# Swapping side chains in a minibinder against an oak pentatricopeptide repeat protein

The starting design is a helical minibinder of 69 residues. Its target is the putative mitochondrial pentatricopeptide repeat-containing protein At1g12700 from Quercus, or possibly one domain of it.

Target: MTLFLEMEDKRLDCDIVIYNILIDGFCNIGELTTAREIFSGLPTKRLQPNVQTYNIMIEGFCKNGLVDEASELLEKMDSNGCSPNERTYNTIIQGLLQHSETSKATKYLKIMVDKCFSTNATTATMFIDLLLSNQVDENIRELLPKFG

Starting design: SIEEYKGLTLSEFIELVQNPDVSPDFAVEIFAANFPPFKNLSEEQKKYLLLYIKKKLKEYQDDDDDDDQ

Co-folded model of the target and the binder:
């Protein structure tokens, strides 16, 4: 009895981890409808999506070409009590760039740098390639990591 | 056995996986037999999804993130 009561708070954390595994799995095979249904059902199970849950859904939207939905979900994170992290911004930027939304990706780059986050190697390489092909403003270069 | 676990909902599957006596291999078999959206997948989607879920459930139970092989 006592052990089960003490495990209840840990069980909610474990539940969200397992749900994240399932959501991510369905996203990876392109079953976004199933992933959305699981995600939308979390509050009815008294579970709150965490940053990883949002990052999984944002990436899933991007991979399926739904970059506007990915952006909308990111914009809702703060109002839902879940602050975007460095991985969140790298994920949305990569998705936007892969779908030729360069202006919007640049907007998020400025936001993430203002928050003291950095692009990862993949994101930085994508912007460097755009700089070399003159598809973004040269002033973007100062927002990317420096190599020493 | 699998017959013992027939009829599981997603919520029941989540509870099953949290039992430390349940192996990832067994949990995946129960999922495949009982989760309707899985049954409608192509064989290639089924293979990928089962391997992915099994890998992640193992990492969840063992905190094993080493996939260097």
């Amino acid at each position: 009895m006592t052990l089960f009561l003490e495990m209840e708070d840990k069980r909610l954390d474990c539940d969200i981890v397992i749900y994240n595994i399932l959501i991510d799995g369905f996203c990876n095979i392109g079953e976004l409808t199933t992933a959305r249904e699981i995600f939308s059902g979390l509050p009815t199970k008294r579970l709150q999506p965490n940053v990883q849950t949002y990052n999984i859904m944002i990436e899933g939207f991007c991979k399926n070409g739904l970059v506007d939905e990915a952006s909308e979900l990111l914009e809702k994170m703060d109002s839902n009590g879940c602050s975007p992290n460095e991985r969140t911004y790298n994920t949305i930027i990569q998705g936007l760039l892969q779908h030729s939304e360069t202006s919007k990706a640049t907007k998020y780059l400025k936001i993430m740098v203002d928050k003291c986050f950095s692009t990862n190697a993949t994101t930085a390489t994508m912007f460097i390639d755009l700089l070399l092909s003159n598809q973004v403003d040269e002033n973007i270069r100062e927002l990317l990591p420096k190599f020493g | 056995s699998i017959e013992e676990y027939k009829g599981l909902t997603l919520s029941e599957f989540i509870e099953l996986v949290q039992n430390p006596d349940v192996s990832p291999d067994f949990a995946v078999e129960i999922f495949a037999a009982n989760f309707p959206p899985f049954k409608n997948l192509s064989e290639e989607q089924k293979k990928y999804l089962l391997l992915y879920i099994k890998k992640k459930l193992k990492e969840y139970q063992d905190d094993d993130d080493d996939d260097d092989q």

The binder lies along a largely hydrophobic, helical surface. Its first helix sets Leu10, Phe13, Ile14 and Val17 against the target's Ile18, Tyr19 and Leu22, while Phe31 from the second helix touches target Leu22 and Phe26. The fourth helix runs from Gln45, beside target Ile29, to Tyr60, beside target Val17 and Ile18.

All structures and binding outcomes here come from computation, not experiment. Each variant is compared with the parent sequence, meaning the best design so far.

## Q45Y

Once Q45Y is made, the binder is predicted to grip the target more loosely than the parent sequence does. Gln45 rests against target Ile29 and hydrogen-bonds to its backbone. Tyrosine keeps the packing but drops the bond, and binder Glu15 loses its salt bridge to target Arg11. Either loss could contribute.

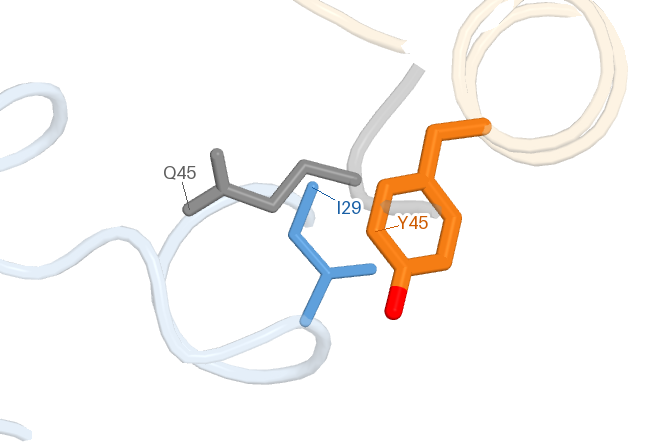
Q45Y beside target Ile29, with the old binder laid onto the new pose, the old side chain gray, the new one orange and target residues blue. Dashes in these pictures mark polar contacts in a single prediction; only those that persist from model to model count as bonds in the text.

## L41M

After L41M, the binder shows a large loss in predicted affinity. Leu41 sits in a loop and leans on target Ile29 and Glu31. With methionine, no reliable pose emerges, suggesting that a flexible, unbranched chain is a poor substitute for leucine's compact shape here.

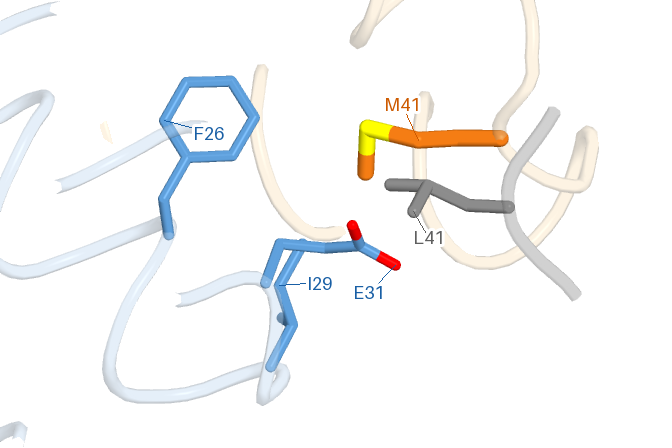
L41M with target Phe26, Ile29 and Glu31.

## L10F

Against the parent sequence, L10F likely loses on binding. Leu10 nestles against target Tyr19, Leu22 and Ile38, whereas phenylalanine meets Cys14 and Ile18 in a shifted pose. Binder Ile14 leaves target Ile18, and binder Pro37 leaves target Thr34. The ring may be too bulky for leucine's place.

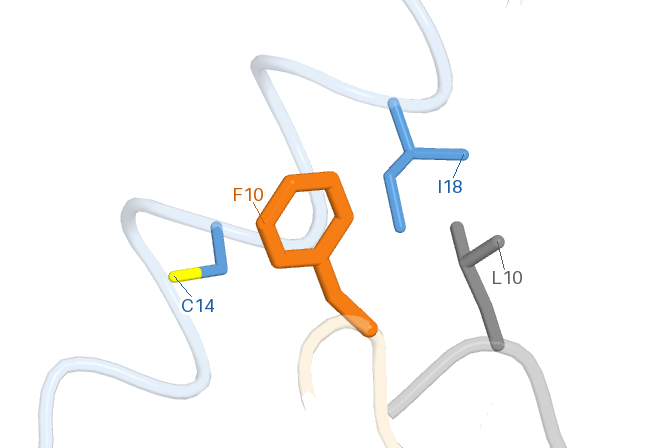
L10F near target Cys14 and Ile18, with the old binder laid onto the new pose.

## Y52A

The computed consequence of Y52A is greatly weakened binding. Tyr52, on the fourth helix, covers target Asp24 and Gly25 and hydrogen-bonds to Asp24. Alanine leaves the binding arrangement uncertain, probably because a methyl group cannot cover the surface that the ring does.

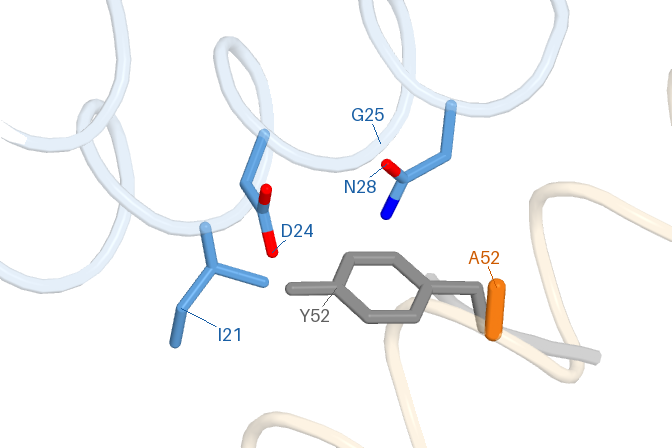
Y52A with target Ile21, Asp24, Gly25 and Asn28.

## K56G

With K56G in place, the binder is expected to hold the target more tightly. Lys56, on the fourth helix, lies against target Ile21, which glycine only grazes. One turn away, binder Tyr52 gives up target Asp24, hydrogen bond included, and settles on Asn28 and Ile29, while binder Tyr48 leaves target Ile29.

Glycine usually destabilizes helices, but removing the long, charged chain may let this one seat better. K56G is carried forward into the parent sequence.

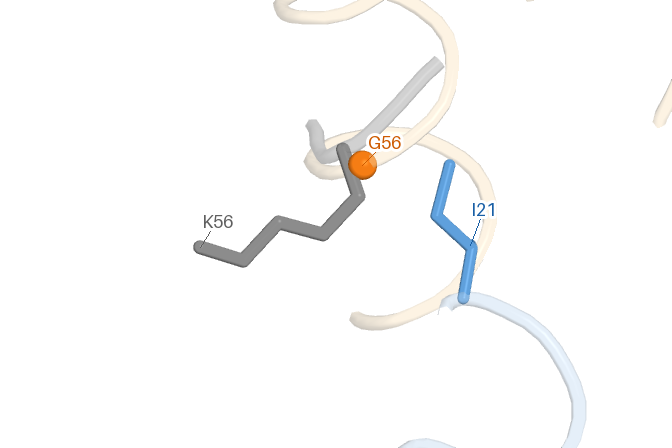
K56G beside target Ile21.

## L49M

After L49M, predicted affinity falls far below that of the parent sequence. Leu49, on the fourth helix, sits against target Gly25, Phe26 and Ile29. Methionine reaches the same residues, and binder Tyr52 adds a contact with target Gly25, so the contacts do not explain the drop.

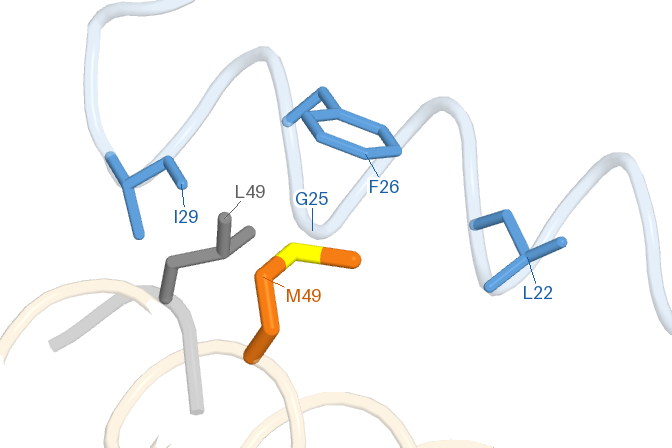
L49M with target Leu22, Gly25, Phe26 and Ile29.

## Q45V

Q45V likely loses to the parent sequence by a wide margin. In this parent, Gln45 only brushes target Ile29 and Glu31, yet valine yields no dependable pose. Since tyrosine also fares poorly, the position may prefer a flexible polar chain. Valine's branching near the backbone is also awkward in a helix.

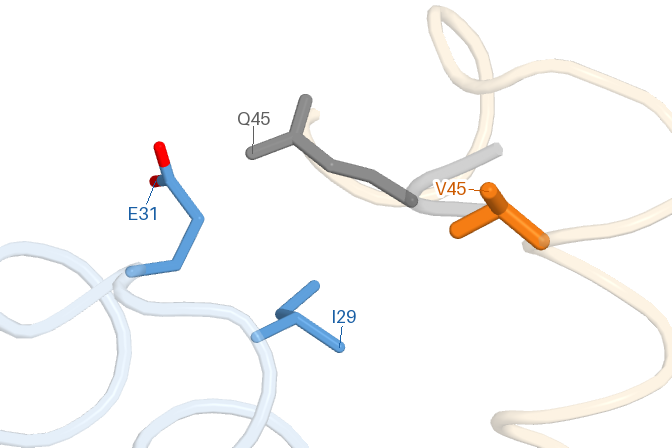
Q45V near target Ile29 and Glu31, with the variant laid onto the earlier design's pose.

## Y60W

The predicted consequence of Y60W is much weaker binding. Tyr60, toward the end of the fourth helix, rests on target Cys14, Val17 and Ile18. Tryptophan keeps the same partners. Its larger ring may fit less comfortably, but the contacts reveal no cause.

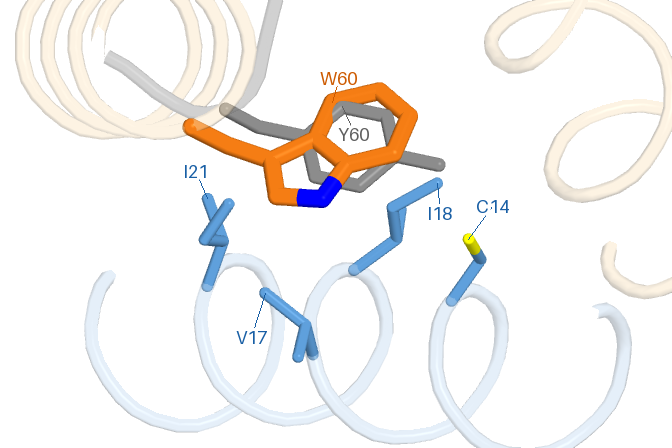
Y60W with target Cys14, Val17, Ile18 and Ile21.

## I53V

Once I53V is made, the modelled grip is far looser. Ile53, on the fourth helix, touches target Leu22. The shorter valine touches both Ile21 and Leu22, but the pose moves. Binder Phe35 gains target Leu22, while binder Ile14 parts from target Asp15 and Tyr19 and the Glu15 salt bridge breaks. Isoleucine's extra carbon may help keep the binder in register.

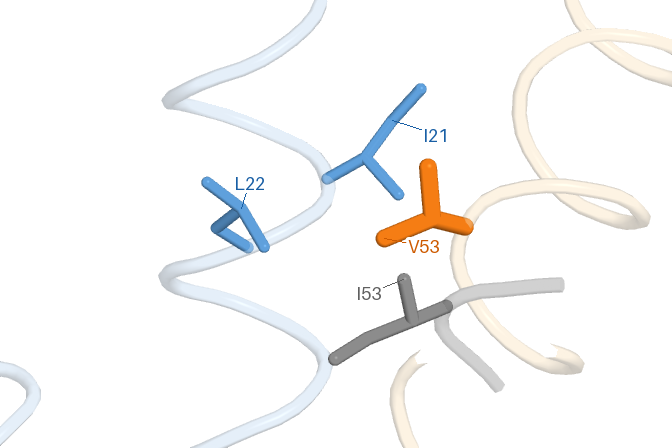
I53V with target Ile21 and Leu22.

## L49N

After L49N, the binder is expected to suffer a large loss in affinity. Asparagine puts a polar amide where leucine meets target Gly25, Phe26 and Ile29, and no convincing pose results. Taken with L49M, this suggests that the site needs leucine's shape as well as its hydrophobicity.

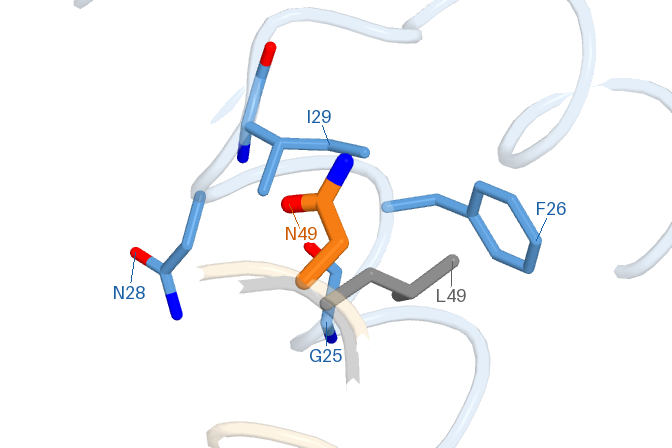
L49N near target Gly25, Phe26, Asn28 and Ile29, with the variant laid onto the earlier design's pose.

## P37D

Against the parent sequence, P37D likely loses heavily on binding. Pro37, in the third helix, rests on target Thr34. With aspartate, the binder cannot be placed with confidence. The swap removes proline's backbone constraint and adds a negative charge near target Glu37, and either could be responsible.

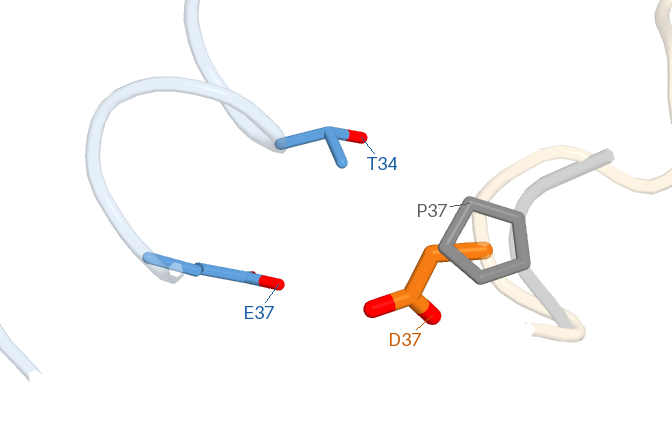
P37D near target Thr34 and Glu37, with the variant laid onto the earlier design's pose.

## F31Y

The modelled consequence of F31Y is sharply weakened binding. Phe31 lies against target Leu22 and Phe26, but tyrosine makes no lasting target contact. As the pose shifts, binder Phe38 reaches target Phe26 and binder Val17 loses target Ile18. This nonpolar site may have no room for an added hydroxyl.

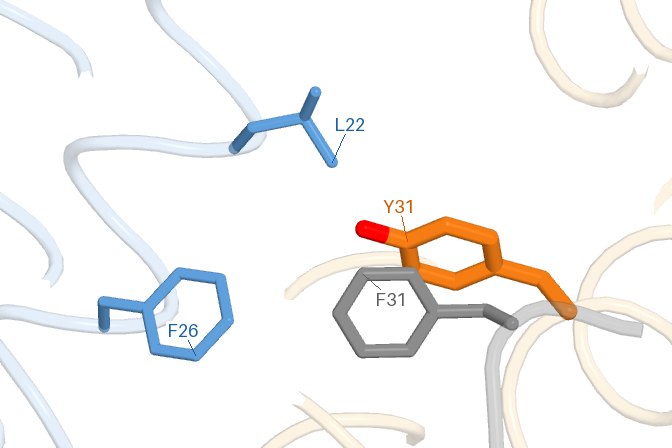
F31Y with target Leu22 and Phe26.

## S11W

With S11W, the binder is predicted to grip much more loosely. Ser11, on the first helix, only skims target Tyr19 and Lys45. Tryptophan spreads over both, plus Ile38 and Gly41. However, binder Leu10 loses target Tyr19, binder Ile14 loses target Asp15, and the Glu15 salt bridge disappears. The ring seems to gain its contacts at its neighbors' expense.

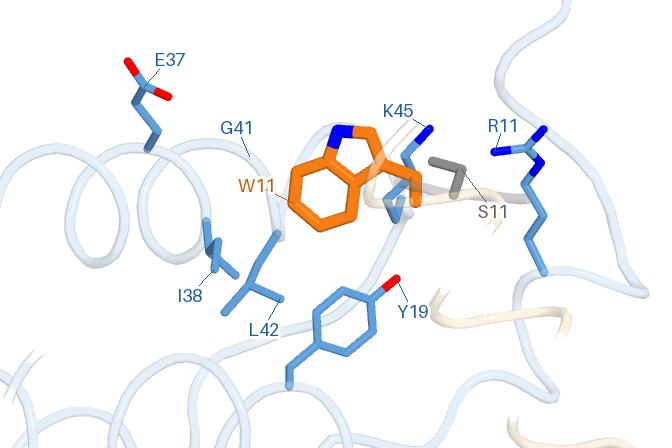
S11W with nearby target residues, including Tyr19, Ile38, Gly41 and Lys45.

## Y60R

After Y60R, the binder shows a loss in computed affinity. Arginine keeps tyrosine's contacts with target Val17 and Ile18 but misses Cys14. Considering tryptophan too, this patch appears to suit an uncharged ring of tyrosine's size.

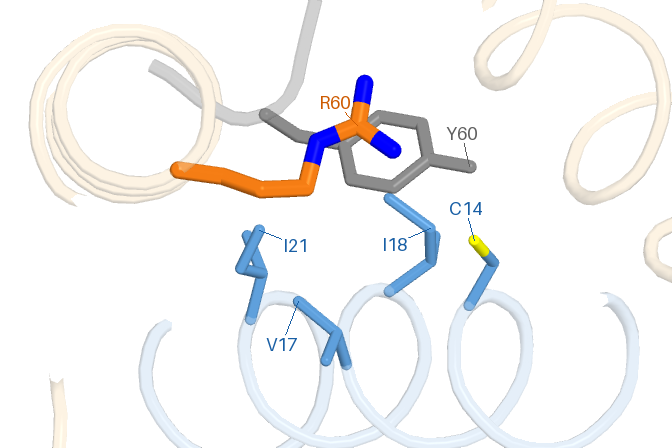
Y60R with target Cys14, Val17, Ile18 and Ile21.

## E15R

Against the parent sequence, E15R likely wins on binding. Glu15, on the first helix, forms a salt bridge with target Arg11. The new arginine instead lies against target Asp15 and forms a salt bridge with it, while binder Leu57 gains a contact with target Ile18.

The charge reversal leaves binder Arg15 near the like charge of target Arg11, but the new contacts apparently outweigh any repulsion. The parent sequence now carries K56G + E15R.

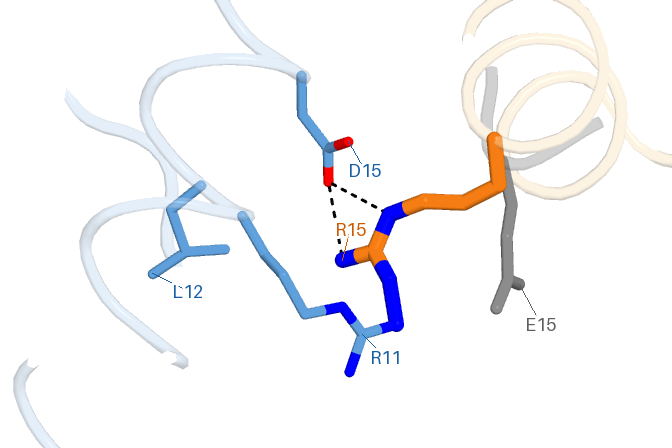
E15R with target Arg11, Leu12 and Asp15.

## S11R

The expected consequence of S11R is severely weakened binding. In this parent, Ser11 hydrogen-bonds to target Tyr19. Arginine touches target Asp13 instead, in a displaced pose where binder Phe13 loses target Leu22 and binder Ile14 loses target Asp15 and Tyr19. As with tryptophan, a large side chain here seems to unsettle the first helix.

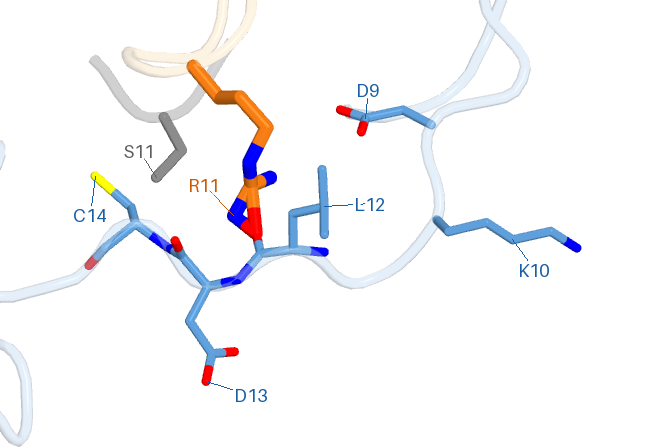
S11R near target Asp9, Lys10, Leu12, Asp13 and Cys14, with the old binder laid onto the new pose.

## A33L

Once A33L is made, the predicted hold on the target is far weaker. Neither alanine nor leucine keeps contact with the target from this spot on the second helix. Still, binder Arg15 stops packing against target Asp15, and binder Gln45 leaves target Ile29. The effect is presumably indirect, perhaps through the binder's own fold.

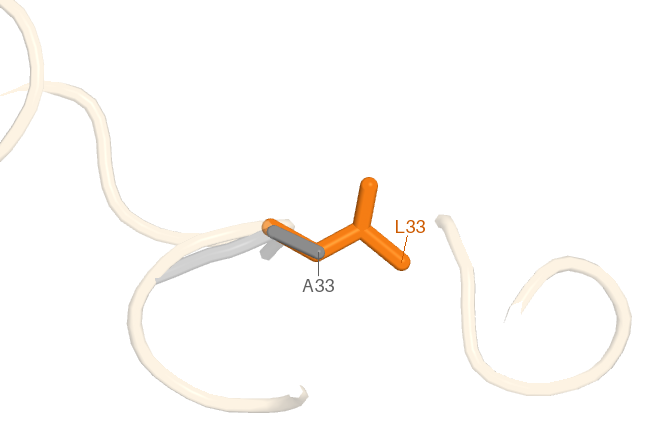
A33L, with no target residue close enough to be drawn.

## L49M on the K56G + E15R parent

After L49M in this background, predicted affinity again drops steeply. Methionine retains leucine's contacts with target Gly25, Phe26 and Ile29. Farther off, binder Arg15 loses its salt bridge and packing with target Asp15, and binder Gln18 loses target Cys14. A poor result in both backgrounds strengthens the case for leucine.

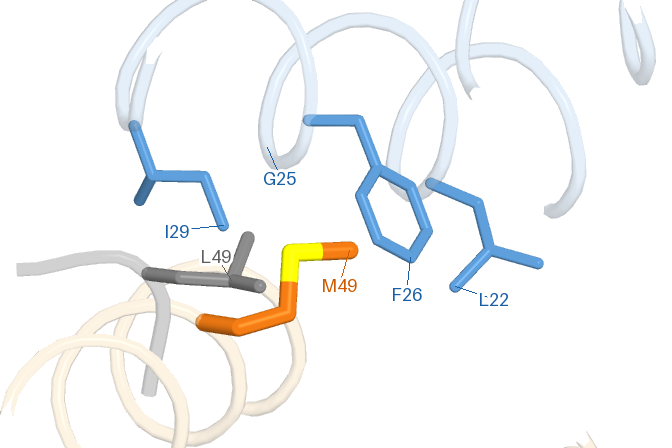
L49M with target Leu22, Gly25, Phe26 and Ile29.

## F31W

F31W likely loses to the parent sequence by a long way. Tryptophan replaces the ring that meets target Leu22 and Phe26, and no trustworthy pose is found. Like tyrosine, it is larger than phenylalanine and carries a polar group, so the site appears to favor a smaller, wholly nonpolar ring.

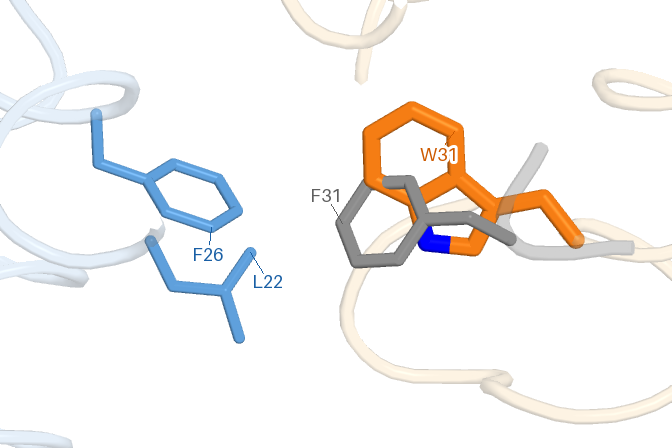
F31W with target Leu22 and Phe26.

## The resulting design

The best design overall is K56G + E15R. It is predicted to bind far better than the starting design, and its interface is modelled with confidence.

Final design: SIEEYKGLTLSEFIRLVQNPDVSPDFAVEIFAANFPPFKNLSEEQKKYLLLYIKKGLKEYQDDDDDDDQ

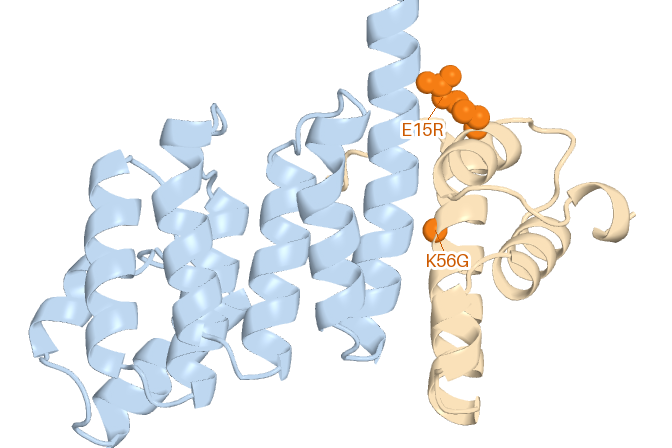
The whole final complex, with the target pale blue, the binder pale orange and the changes from K56G + E15R marked as orange spheres.

## What this target wants from a binder

The predictions favor closely fitted hydrophobic side chains along the target's Ile18, Tyr19, Leu22, Phe26 and Ile29. On the binder, that means leucine at 10, 41 and 49, phenylalanine at 31 and isoleucine at 53, supported by Phe13, Ile14, Val17 and Leu57. Tyrosine is favored at 52, over target Asn28 and Ile29, and at 60, over target Val17 and Ile18.

Around that core, the predictions favor binder Arg15 paired with target Asp15, a small serine at binder position 11 bonded to target Tyr19, and glycine over lysine at 56. The binder's Ala33, Pro37 and Gln45 are best kept, although they make little or no target contact.

The swaps to avoid are bulkier side chains at binder positions 10, 11, 31, 33 and 60, smaller ones at 52 and 53, methionine at 41 or 49, and a polar group at 49. In these models, even a conservative swap that preserves its own contacts can be costly, so each side chain should be judged by how the whole interface sits.